Designing a minibinder against an elongation factor G-binding protein zinc-finger domain

The target is a Micrococcaceae protein containing the C-terminal treble-clef zinc-finger domain of an elongation factor G-binding protein. Its sequence, which may represent just one domain, is: MSAEALAGCFVNATRREAAGAVPPFPLAEYHWEAMEFLGWRDQRDRTRAYLVVEVDGVLRGAVLRATHTPGVHGVCALCRDVTELAGVRMFSARRAGDAGRSGNSVATLIHEDFHCNEYARRLPTPMVGALDPELFRPQRVEALQQRCIGFMRRIIG

The starting design, an 87-residue minibinder, is: MKEEDILNEFLENINSGDLYGIITIGKFLLFADQLVGYILAYLIDTEKKKIVGFKHEPYDPNSTSEEIAKLMYRILKELYDEYLASQ

Backbone model:
């Protein structure tokens, strides 16, 4: 992934918003093999966040806004992890194109630290005791990717 | 809250093409998640930050979303009732 591809992938952003979507780490430092999506909070405007996922071989990004409702205990709709219940917050994204110009948005609960790639790989103790972790970990990881793709498709329309 | 209202809420949780269900009862978070071939259900004590109950059940891959929502509701109710009975 290049910086140019990243800046050009946002489907619901102005050029200025896309230019401001700078990840907290150099792109070469990410462990891409363990990532179904890339997400981060804006370093300056903490109500803003970014989510990037590959959809049908094409990189797609969305600018998100945290709602004013504070995060309490909840479940991230993307990774559905039950071990990190604090720090889940509602994020909203304007839809792309005419729907967004008409004020339409989509929203979901996401971990505000965007460490969902890590959380999807964690298995809670009762699950490990009842089910084979090597069967279910890949399913949870694939489900995270598909949910991120699904969320992006709701934004695109 | 009526069962019908809860089921409608689960059906509105479709965010990526699979369902999940959340019911909050006091300090408890009841959570059901749809994986490939299985429903996972958790009872979580949010004060203790602990999973205090867990169930899993297979489901028919041809099930409708409405049938999955009903299954989630049943499993969560069973899990909660079993927990209360054990206290």
């Amino acid at each position: 992934m290049s910086a140019e591809a990243l800046a050009g992938c946002f489907v619901n952003a102005t050029r200025r918003e896309a230019a401001g979507a700078v990840p907290p780490f150099p792109l070469a430092e990410y462990h891409w093999e363990a990532m179904e999506f890339l997400g981060w909070r804006d370093q300056r405007d903490r109500t803003r966040a970014y989510l990037v996922v590959e959809v049908d071989g094409v990189l797609r990004g969305a600018v998100l806004r945290a709602t004013h409702t504070p995060g309490v205990h909840g479940v991230c709709a993307l990774c559905r992890d039950v071990t990190e219940l604090a720090g889940v917050r509602m994020f909203s994204a304007r839809r792309a194109g005419d729907a967004g110009r008409s004020g339409n948005s989509v929203a979901t609960l996401i971990h505000e630290d965007f460490h969902c790639n890590e959380y999807a790989r964690r298995l809670p103790t009762p699950m490990v005791g009842a089910l084979d972790p090597e069967l279910f970990r890949p399913q949870r990881v694939e489900a995270l990717q598909q949910r991120c793709i699904g969320f992006m498709r709701r934004i695109i329309g | 809250m009526k069962e019908e209202d809860i089921l409608n809420e689960f059906l509105e949780n479709i965010n990526s093409g699979d369902l999940y269900g959340i019911i909050t009862i006091g300090k408890f978070l009841l959570f059901a998640d749809q994986l490939v071939g299985y429903i996972l259900a958790y009872l979580i004590d949010t004060e203790k930050k602990k999973i205090v109950g867990f169930k899993h059940e297979p489901y028919d891959p041809n099930s409708t979303s409405e049938e999955i929502a009903k299954l989630m509701y049943r499993i969560l109710k069973e899990l909660y009732d079993e927990y209360l009975a054990s206290q």

The site has two parts. One is a loop region of the target that presents Val75, Ala77, Arg80, Val82 and Leu85. The other is mostly helical, with a largely hydrophobic patch of Pro126, Met127, Leu131 and Phe136, followed by the polar Gln139, Arg140 and Arg147. The binder meets both with its beta strands and adjoining loops.

Nothing here is measured in a laboratory: structures and outcomes alike are computed predictions. Each step mutates the current lead, the best design so far, and is compared with it. Residues discussed with numbers up to 56 belong to the binder, and those with higher numbers to the target.

Step 1 applies p.Tyr42Glu and p.Lys49Gln to the starting design. Tyr42, on strand 4, rests against target Val82, while Lys49, on strand 5, has no stable partner. The pair is predicted to diminish binding sharply. No reliable pose emerges. A carboxylate is a poor replacement for a ring beside valine, so Glu42 is the likelier cause, although it is not tested alone.

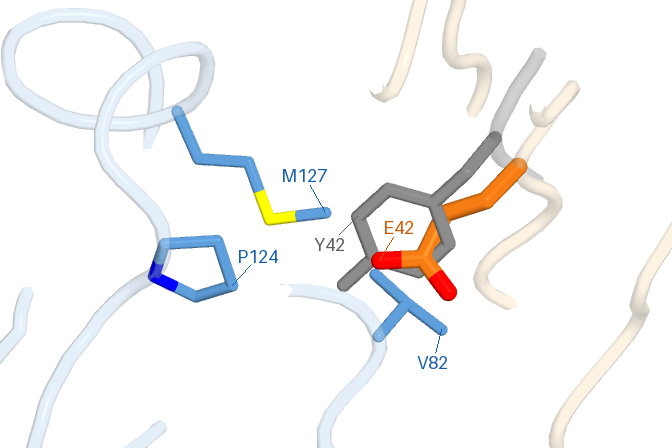
The p.Tyr42Glu site with target Val82, Pro124 and Met127; in close-ups the old side chain is gray, the new one orange and target residues blue. In every panel, a dashed line is a polar contact in that particular model; the text goes by what most predictions agree on, which may be fewer bonds.

Step 2 combines p.Asp33Tyr and p.His56Ile. Asp33, on strand 3, forms salt bridges with target Arg80 and Arg147, and His56, on strand 5, lies against Leu131. Predicted binding is again greatly diminished, and the binder cannot be placed with confidence. Tyrosine probably brings bulk where the arginines favor a negative charge, though the loss of His56 may also contribute.

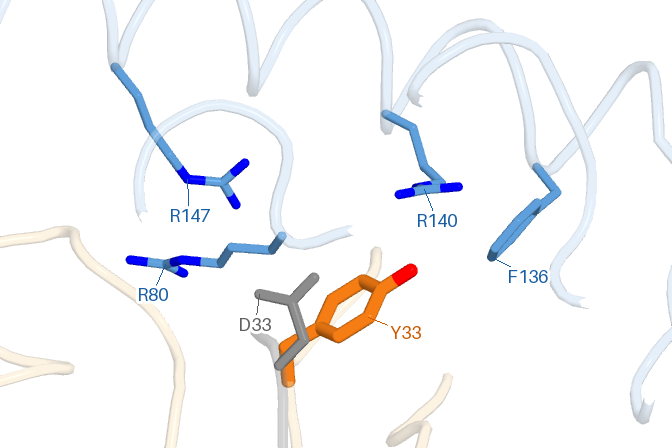
The p.Asp33Tyr site with target Arg80, Phe136, Arg140 and Arg147.

Step 3 changes two loop residues, with p.Asn8Arg and p.Ser16Pro. Asn8 makes no lasting contact, and Ser16 only grazes target Gln146, Arg147 and Gly150. These mutations are predicted to boost binding, and both enter the current lead. Neither new residue holds on to the target. Elsewhere, Asp18 gains a backbone hydrogen bond to Arg80, and Val36 gains one to Gln139 and packs against it. Meanwhile Tyr20 leaves Ala77, Asp33 leaves Arg147 and Ile51 leaves Pro124. Proline may stiffen its loop in a useful shape, but the contacts do not establish which mutation helps.

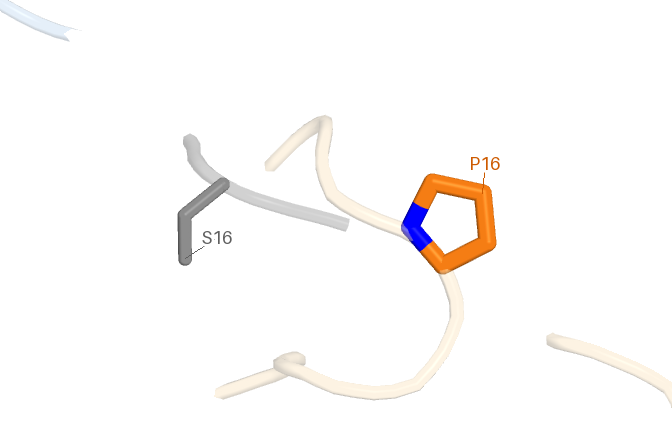
The p.Ser16Pro site, with the old binder laid onto the new pose and no target residue near enough to draw.

Step 4 tries p.Asp33Glu and p.Val36Lys. Asp33 now pairs with target Arg80, and Val36, in a loop, meets Gln139. The result is predicted to diminish binding severely. Lys36 keeps the backbone hydrogen bond but not the packing, Glu33 merely brushes Arg80, Arg140 and Arg147, and Leu40 loses Met127. Glutamate preserves the charge, so its extra methylene may put the carboxylate out of position for the salt bridge.

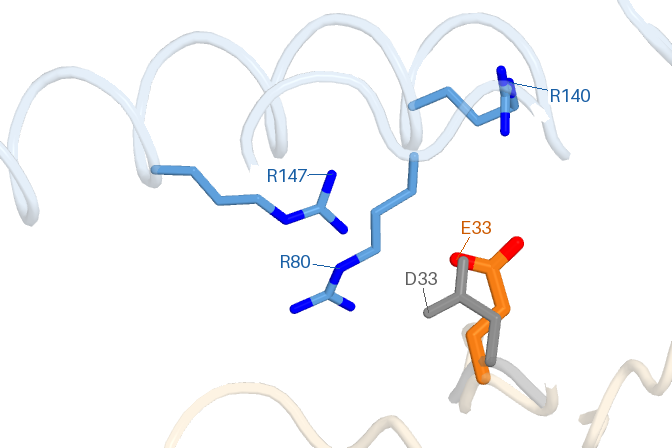
The p.Asp33Glu site with target Arg80, Arg140 and Arg147.

Step 5 brings together p.Asp18Glu, p.Leu29Phe, p.Tyr38His and p.Ile51Lys. Asp18, in a loop, bridges target Arg80 and Arg147, and Leu29, on strand 3, touches Gly74 and Val75. Tyr38, on strand 4, covers Leu131 and Phe136, while Ile51, on strand 5, contacts Val82 and Pro126. Together they are predicted to diminish binding greatly. Glu18 retains its salt bridges and Phe29 meets His73 and Val75, but His38 loses Phe136 and Lys51 loses both hydrophobic partners. Neighboring Leu40 and Phe54 also shed contacts. A charge in the nonpolar setting of position 51 is a plausible cause.

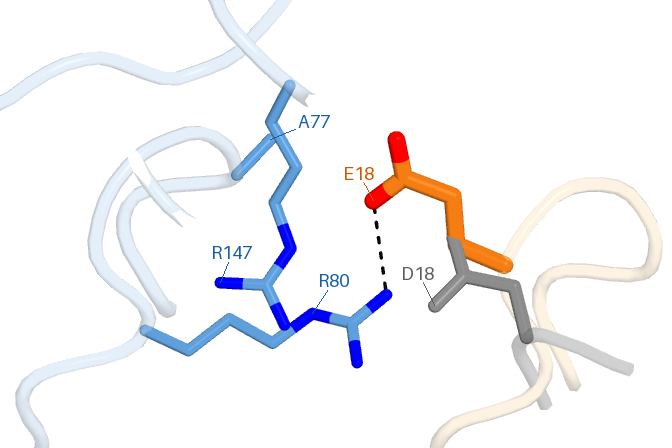
The p.Asp18Glu site with target Ala77, Arg80 and Arg147, the old binder laid onto the new pose.

Step 6 consists of p.Phe31Tyr, p.Leu40Pro, p.Tyr42Asp and p.Ile51Ala. Phe31, on strand 3, sits against target Val75, Arg80 and Val82, and Leu40, on strand 4, against Met127 and Leu131. Tyr42 contacts Val82 and Pro124, and Ile51 contacts Val82 and Pro126. Binding is predicted to be much diminished. The pose moves, and although Tyr31 keeps its partners, the other three positions retain little or no contact. Stripping away so much hydrophobic surface probably costs heavily, and proline, lacking a backbone NH, may also disrupt the strand.

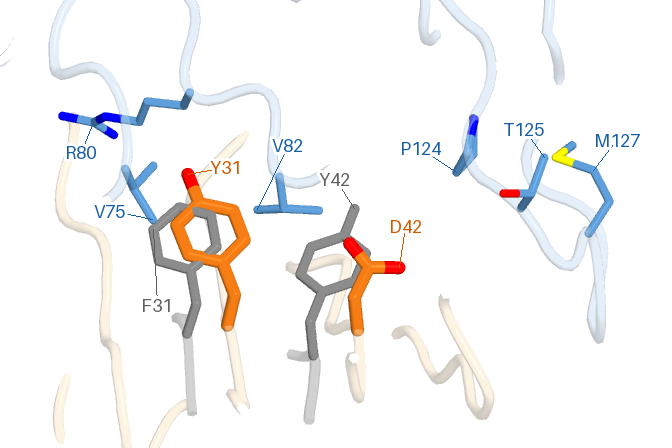
The p.Phe31Tyr and p.Tyr42Asp sites with target Val75, Arg80, Val82, Pro124 and Met127.

Step 7 introduces p.Leu29His, p.Phe31Arg, p.Asp33Asn and p.Tyr42Phe. The old residues all face the target's loop region: Leu29 at Gly74 and Val75, Phe31 at Val75, Arg80 and Val82, Asp33 at Arg80, and Tyr42 at Val82. This set, too, is predicted to diminish binding drastically. With no dependable pose, the explanation rests on chemistry. Adding a positive charge beside Arg80 while removing a negative one could turn attraction into repulsion.

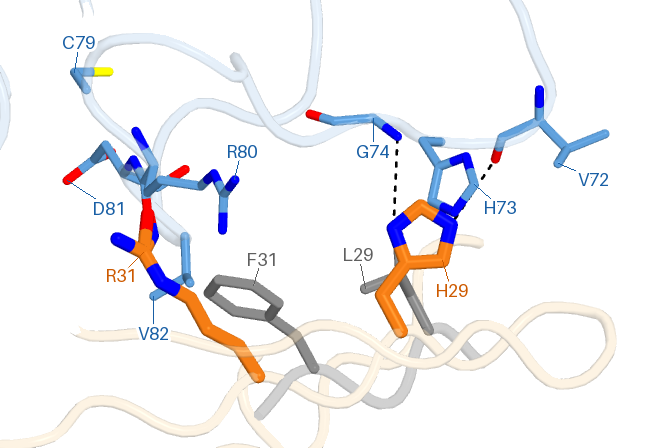
The p.Phe31Arg and p.Leu29His sites with target His73, Gly74, Arg80 and Val82.

Step 8 makes one mutation, p.Asp18Asn. Asp18 forms salt bridges with target Arg80 and Arg147 and a backbone hydrogen bond to Arg80. The exchange is predicted to diminish binding. Asn18 keeps the hydrogen bond and lies against Arg80, but the salt bridges disappear. Because asparagine is nearly the same shape as aspartate, the comparison points to the charge itself as valuable.

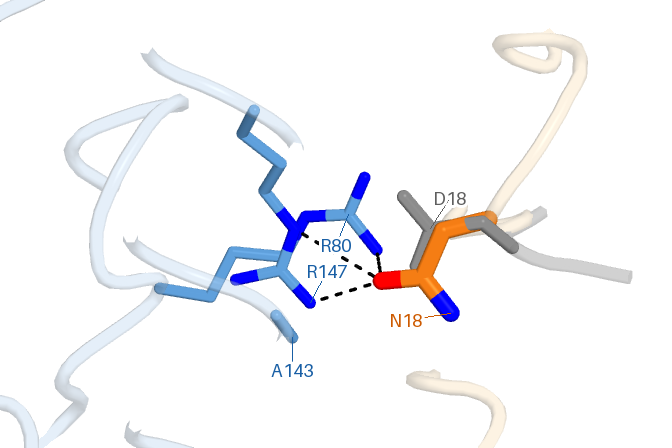
The p.Asp18Asn site with target Arg80, Ala143 and Arg147.

Step 9 tests p.Tyr20Met on strand 2, where Tyr20 leans on target Arg80. Predicted binding is essentially unchanged, and the current lead stays. Met20 also leans on Arg80, while Ile51 slips off Val82. Covering the arginine's hydrocarbon stem apparently does not require a ring.

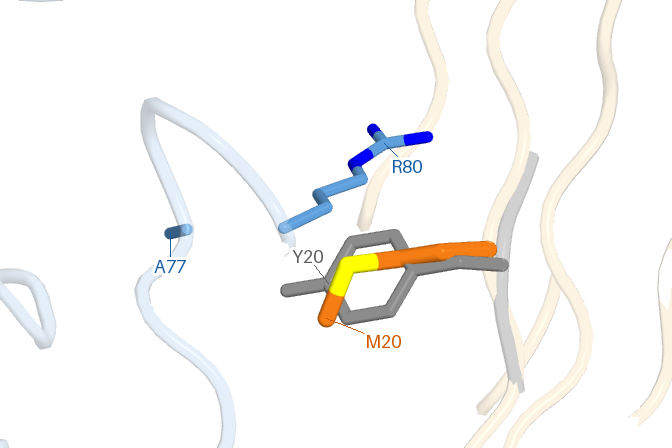
The p.Tyr20Met site with target Ala77 and Arg80.

Step 10 groups p.Asp33Val, p.Leu35Phe, p.Lys49Arg and p.Ile51Val. Asp33 pairs with target Arg80, Leu35 on strand 3 meets Phe136, Lys49 skims His73 and Ala86, and Ile51 contacts Val82 and Pro126. The combination is predicted to diminish binding steeply, leaving no credible pose. Three of the mutations preserve their residues' general character, so suspicion falls on Val33, which cannot form a salt bridge.

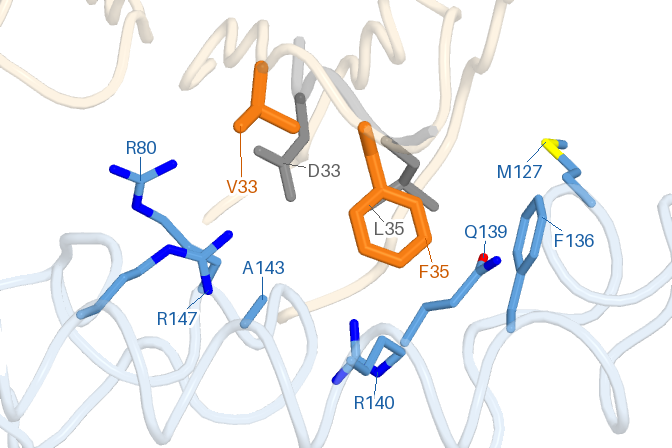
The p.Leu35Phe and p.Asp33Val sites with target Arg80, Phe136, Arg140 and Arg147.

Step 11 takes p.Leu29Phe alone, replacing the leucine beside target Gly74 and Val75. It is predicted to leave binding about the same and is not kept. The ring adds His73 and Leu85 as partners, while Ile51 trades Val82 for Pro124. Wider contact is therefore no guarantee of a gain. The result also suggests that Phe29 is not the main problem in step 5.

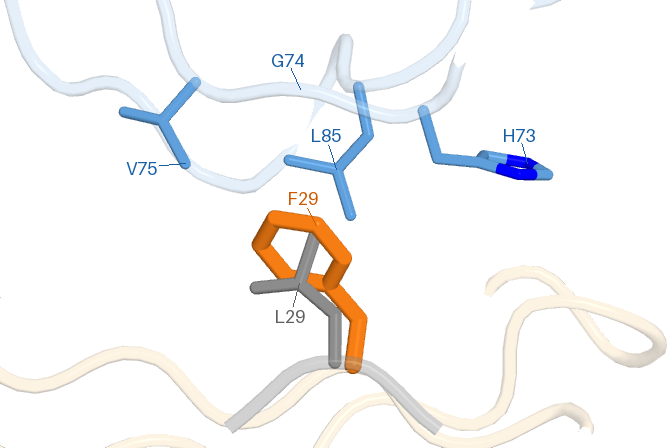
The p.Leu29Phe site with target His73, Gly74, Val75 and Leu85.

Step 12 combines p.Asn13Asp, p.Tyr20Met, p.Val36Lys and p.Tyr38Asn. Asn13, in a loop, has no regular partner, Tyr20 touches target Arg80, Val36 meets Gln139, and Tyr38 covers Leu131 and Phe136. The four are predicted to boost binding and all pass into the current lead. Asp13 comes just within reach of Arg154, and Met20 contacts Ala77 as well as Arg80. Asn38 scarcely reaches Phe136, but Lys36 now stretches along Leu135, Phe136 and Gln139. Leu29 also gains Leu85, and Leu35 gains Gln139 and Arg140. The smaller residue at 38 may make room for lysine's hydrocarbon chain, though no single mutation can be credited. That Lys36 is accommodated here strengthens the case against Glu33 in step 4.

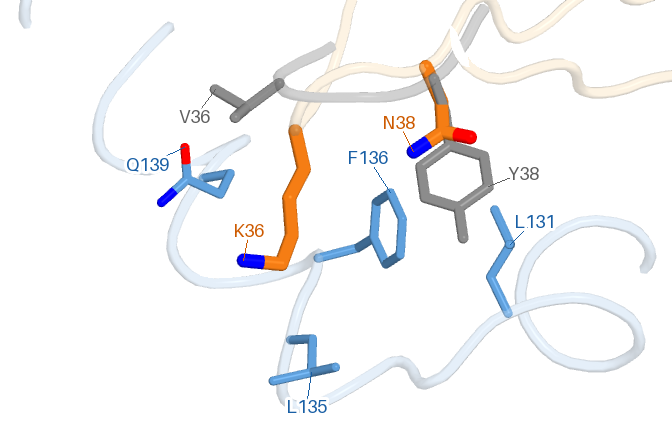
The p.Val36Lys and p.Tyr38Asn sites with target Leu131, Leu135, Phe136 and Gln139.

Step 13 applies p.Ile22Phe, p.Leu29Ile, p.Asn38Ser and p.Ile44Trp. Ile22, on strand 2, touches target Val75, Leu29 touches Leu85, Asn38 grazes Phe136, and Ile44, on strand 4, contacts Val82 and Leu85. Here the prediction is diminished binding. Phe22 and Ile29 keep their partners, Ser38 brushes Gln139, and Trp44 exchanges Leu85 for Thr83. The binder shifts, bringing Leu40 and His56 onto Phe136 but pulling Lys36 off its helix. The bulkier aromatic residues may lever the binder out of position.

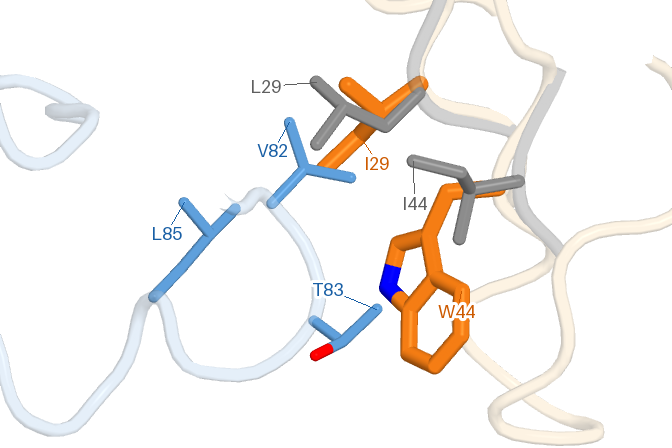
The p.Ile44Trp and p.Leu29Ile sites with target Val82, Thr83 and Leu85, the old binder laid onto the new pose.

Step 14 pairs p.Asn38Tyr with p.Tyr42Phe. Asn38 is at the fringe of target Phe136, and Tyr42 lies against Val82 and Pro124. No appreciable change in binding is predicted, so neither is adopted. Phe42 keeps both partners, suggesting that the hydroxyl is dispensable. Tyr38 regains Phe136, while Lys36 gives up Leu135 and Phe136 and recovers a backbone hydrogen bond to Gln139. Positions 36 and 38 seem to offer alternative ways of covering the same patch.

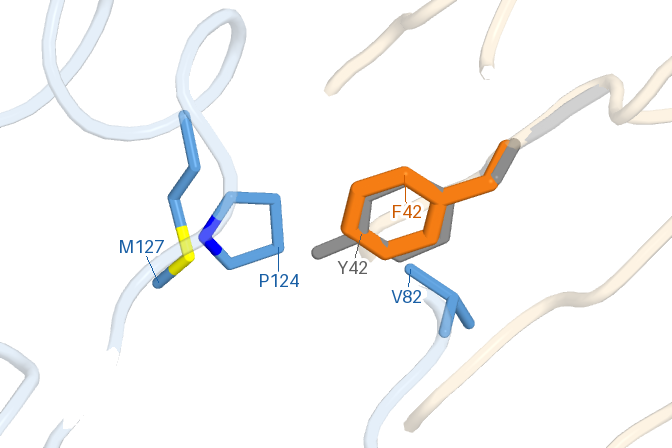
The p.Tyr42Phe site with target Val82, Pro124 and Met127.

Step 15 joins p.Asp18Asn to p.Phe54Gly. Asp18 bridges target Arg80 and Arg147, and Phe54, on strand 5, covers Pro126, Met127 and Ala130. Binding is predicted to be diminished by a wide margin. Asn18 offers hydrogen bonds in place of salt bridges, and Gly54 hardly reaches Met127. The pose changes, with Leu40 leaving Met127 and Tyr42 leaving Pro124. The drop exceeds that for Asn18 alone in an earlier lead, implying that the phenylalanine ring matters too.

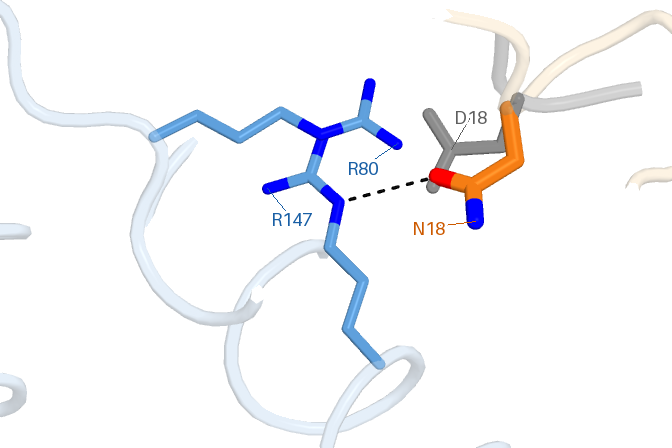
The p.Asp18Asn site with target Arg80 and Arg147.

Step 16 makes the single mutation p.Leu29Met, where Leu29 currently touches target Leu85. It is predicted to boost binding and joins the current lead. Met29 reaches both Val75 and Leu85. Farther away, Ile14 settles against Ala77 and Arg147, and Asn15 forms a hydrogen bond to the backbone of Gln146. Since Phe29 also reaches Val75 and Leu85 without benefit, those contacts alone do not explain the gain. The flexible, unbranched methionine may let the whole binder seat better.

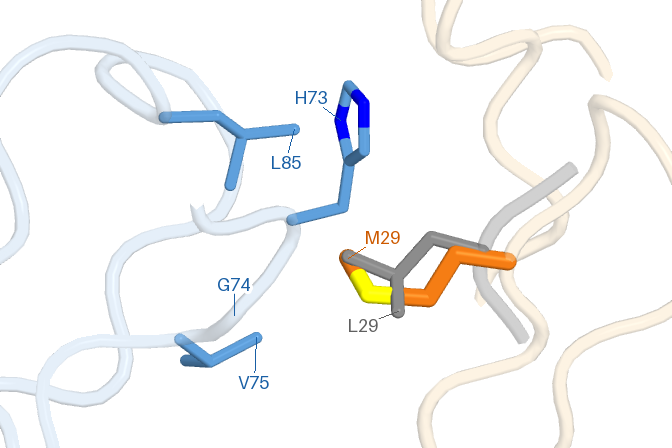
The p.Leu29Met site with target His73, Gly74, Val75 and Leu85.

Step 17 tries p.Ile22Val, p.Met29Trp, p.Lys36Met and p.His56Phe. Ile22 now only skims target Val75, Met29 spans Val75 and Leu85, Lys36 lies along Leu135, Phe136 and Gln139, and His56 touches Leu131. These mutations are predicted to diminish binding, and none is retained. Val22 and Met36 reproduce the old contacts and Phe56 adds Ala130, but Trp29 moves to His73 and Gly74. Asp13 loses a backbone hydrogen bond to Arg154, and Ile14 loses Ala77 and Arg147. Tryptophan may be too large to sit as methionine does, though its effect is not isolated.

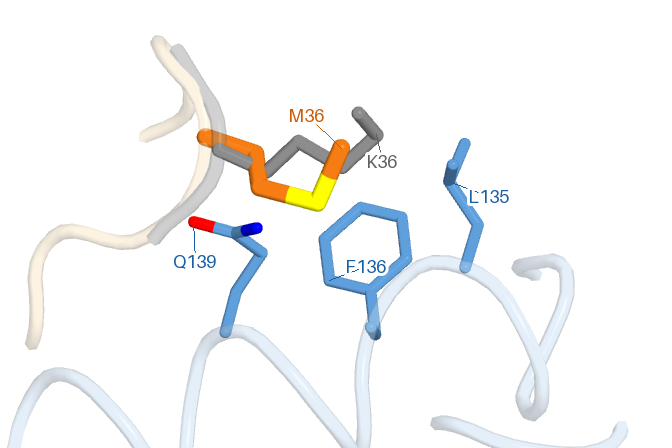
The p.Lys36Met site with target Leu135, Phe136 and Gln139.

The best design overall comes from step 16. It carries p.Asn8Arg, p.Asn13Asp, p.Ser16Pro, p.Tyr20Met, p.Leu29Met, p.Val36Lys and p.Tyr38Asn, has a confidently modelled interface, and is predicted to bind far better than the start. Its sequence is: MKEEDILREFLEDINPGDLMGIITIGKFMLFADQLKGNILAYLIDTEKKKIVGFKHEPYDPNSTSEEIAKLMYRILKELYDEYLASQ

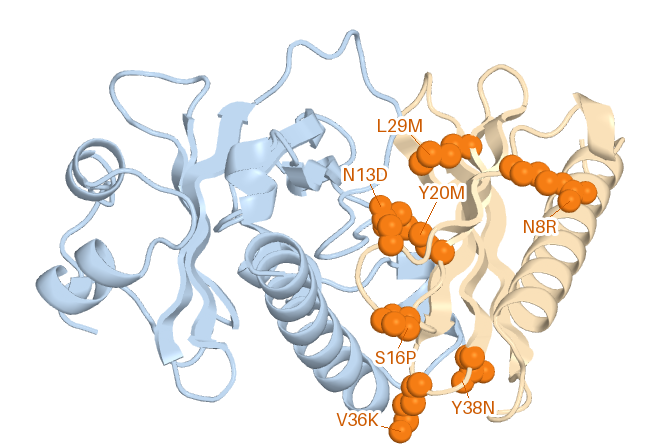
The final complex, with the target pale blue, the binder pale orange and side chains that differ from the start as orange spheres.

Against this target, the predictions favor a binder that offers negative charge to Arg80 and Arg147 and surrounds it with fitted hydrophobic contacts. Asp18 and Asp33 supply the charge. Its value is shown directly at 18, and every variant that replaces Asp33, even with glutamate, fares far worse, though always alongside other mutations.

Around target Val75, Val82 and Leu85, the models favor rings at binder positions 31 and 42, isoleucine at 44 and 51, and a flexible methionine at 29. On the helical side, Leu40 and Phe54 cover Met127, Leu35 meets Phe136, and either Lys36 or Tyr38 can share that surface. Position 20 accepts tyrosine or methionine against Arg80, and the loop from Asp13 to Asn15 extends the interface toward Gln146 and Arg154. The predictions argue against neutralizing either central aspartate and, less directly, against charges at 31, 42 or 51, proline at 40, glycine at 54, and tryptophan at 29 or 44.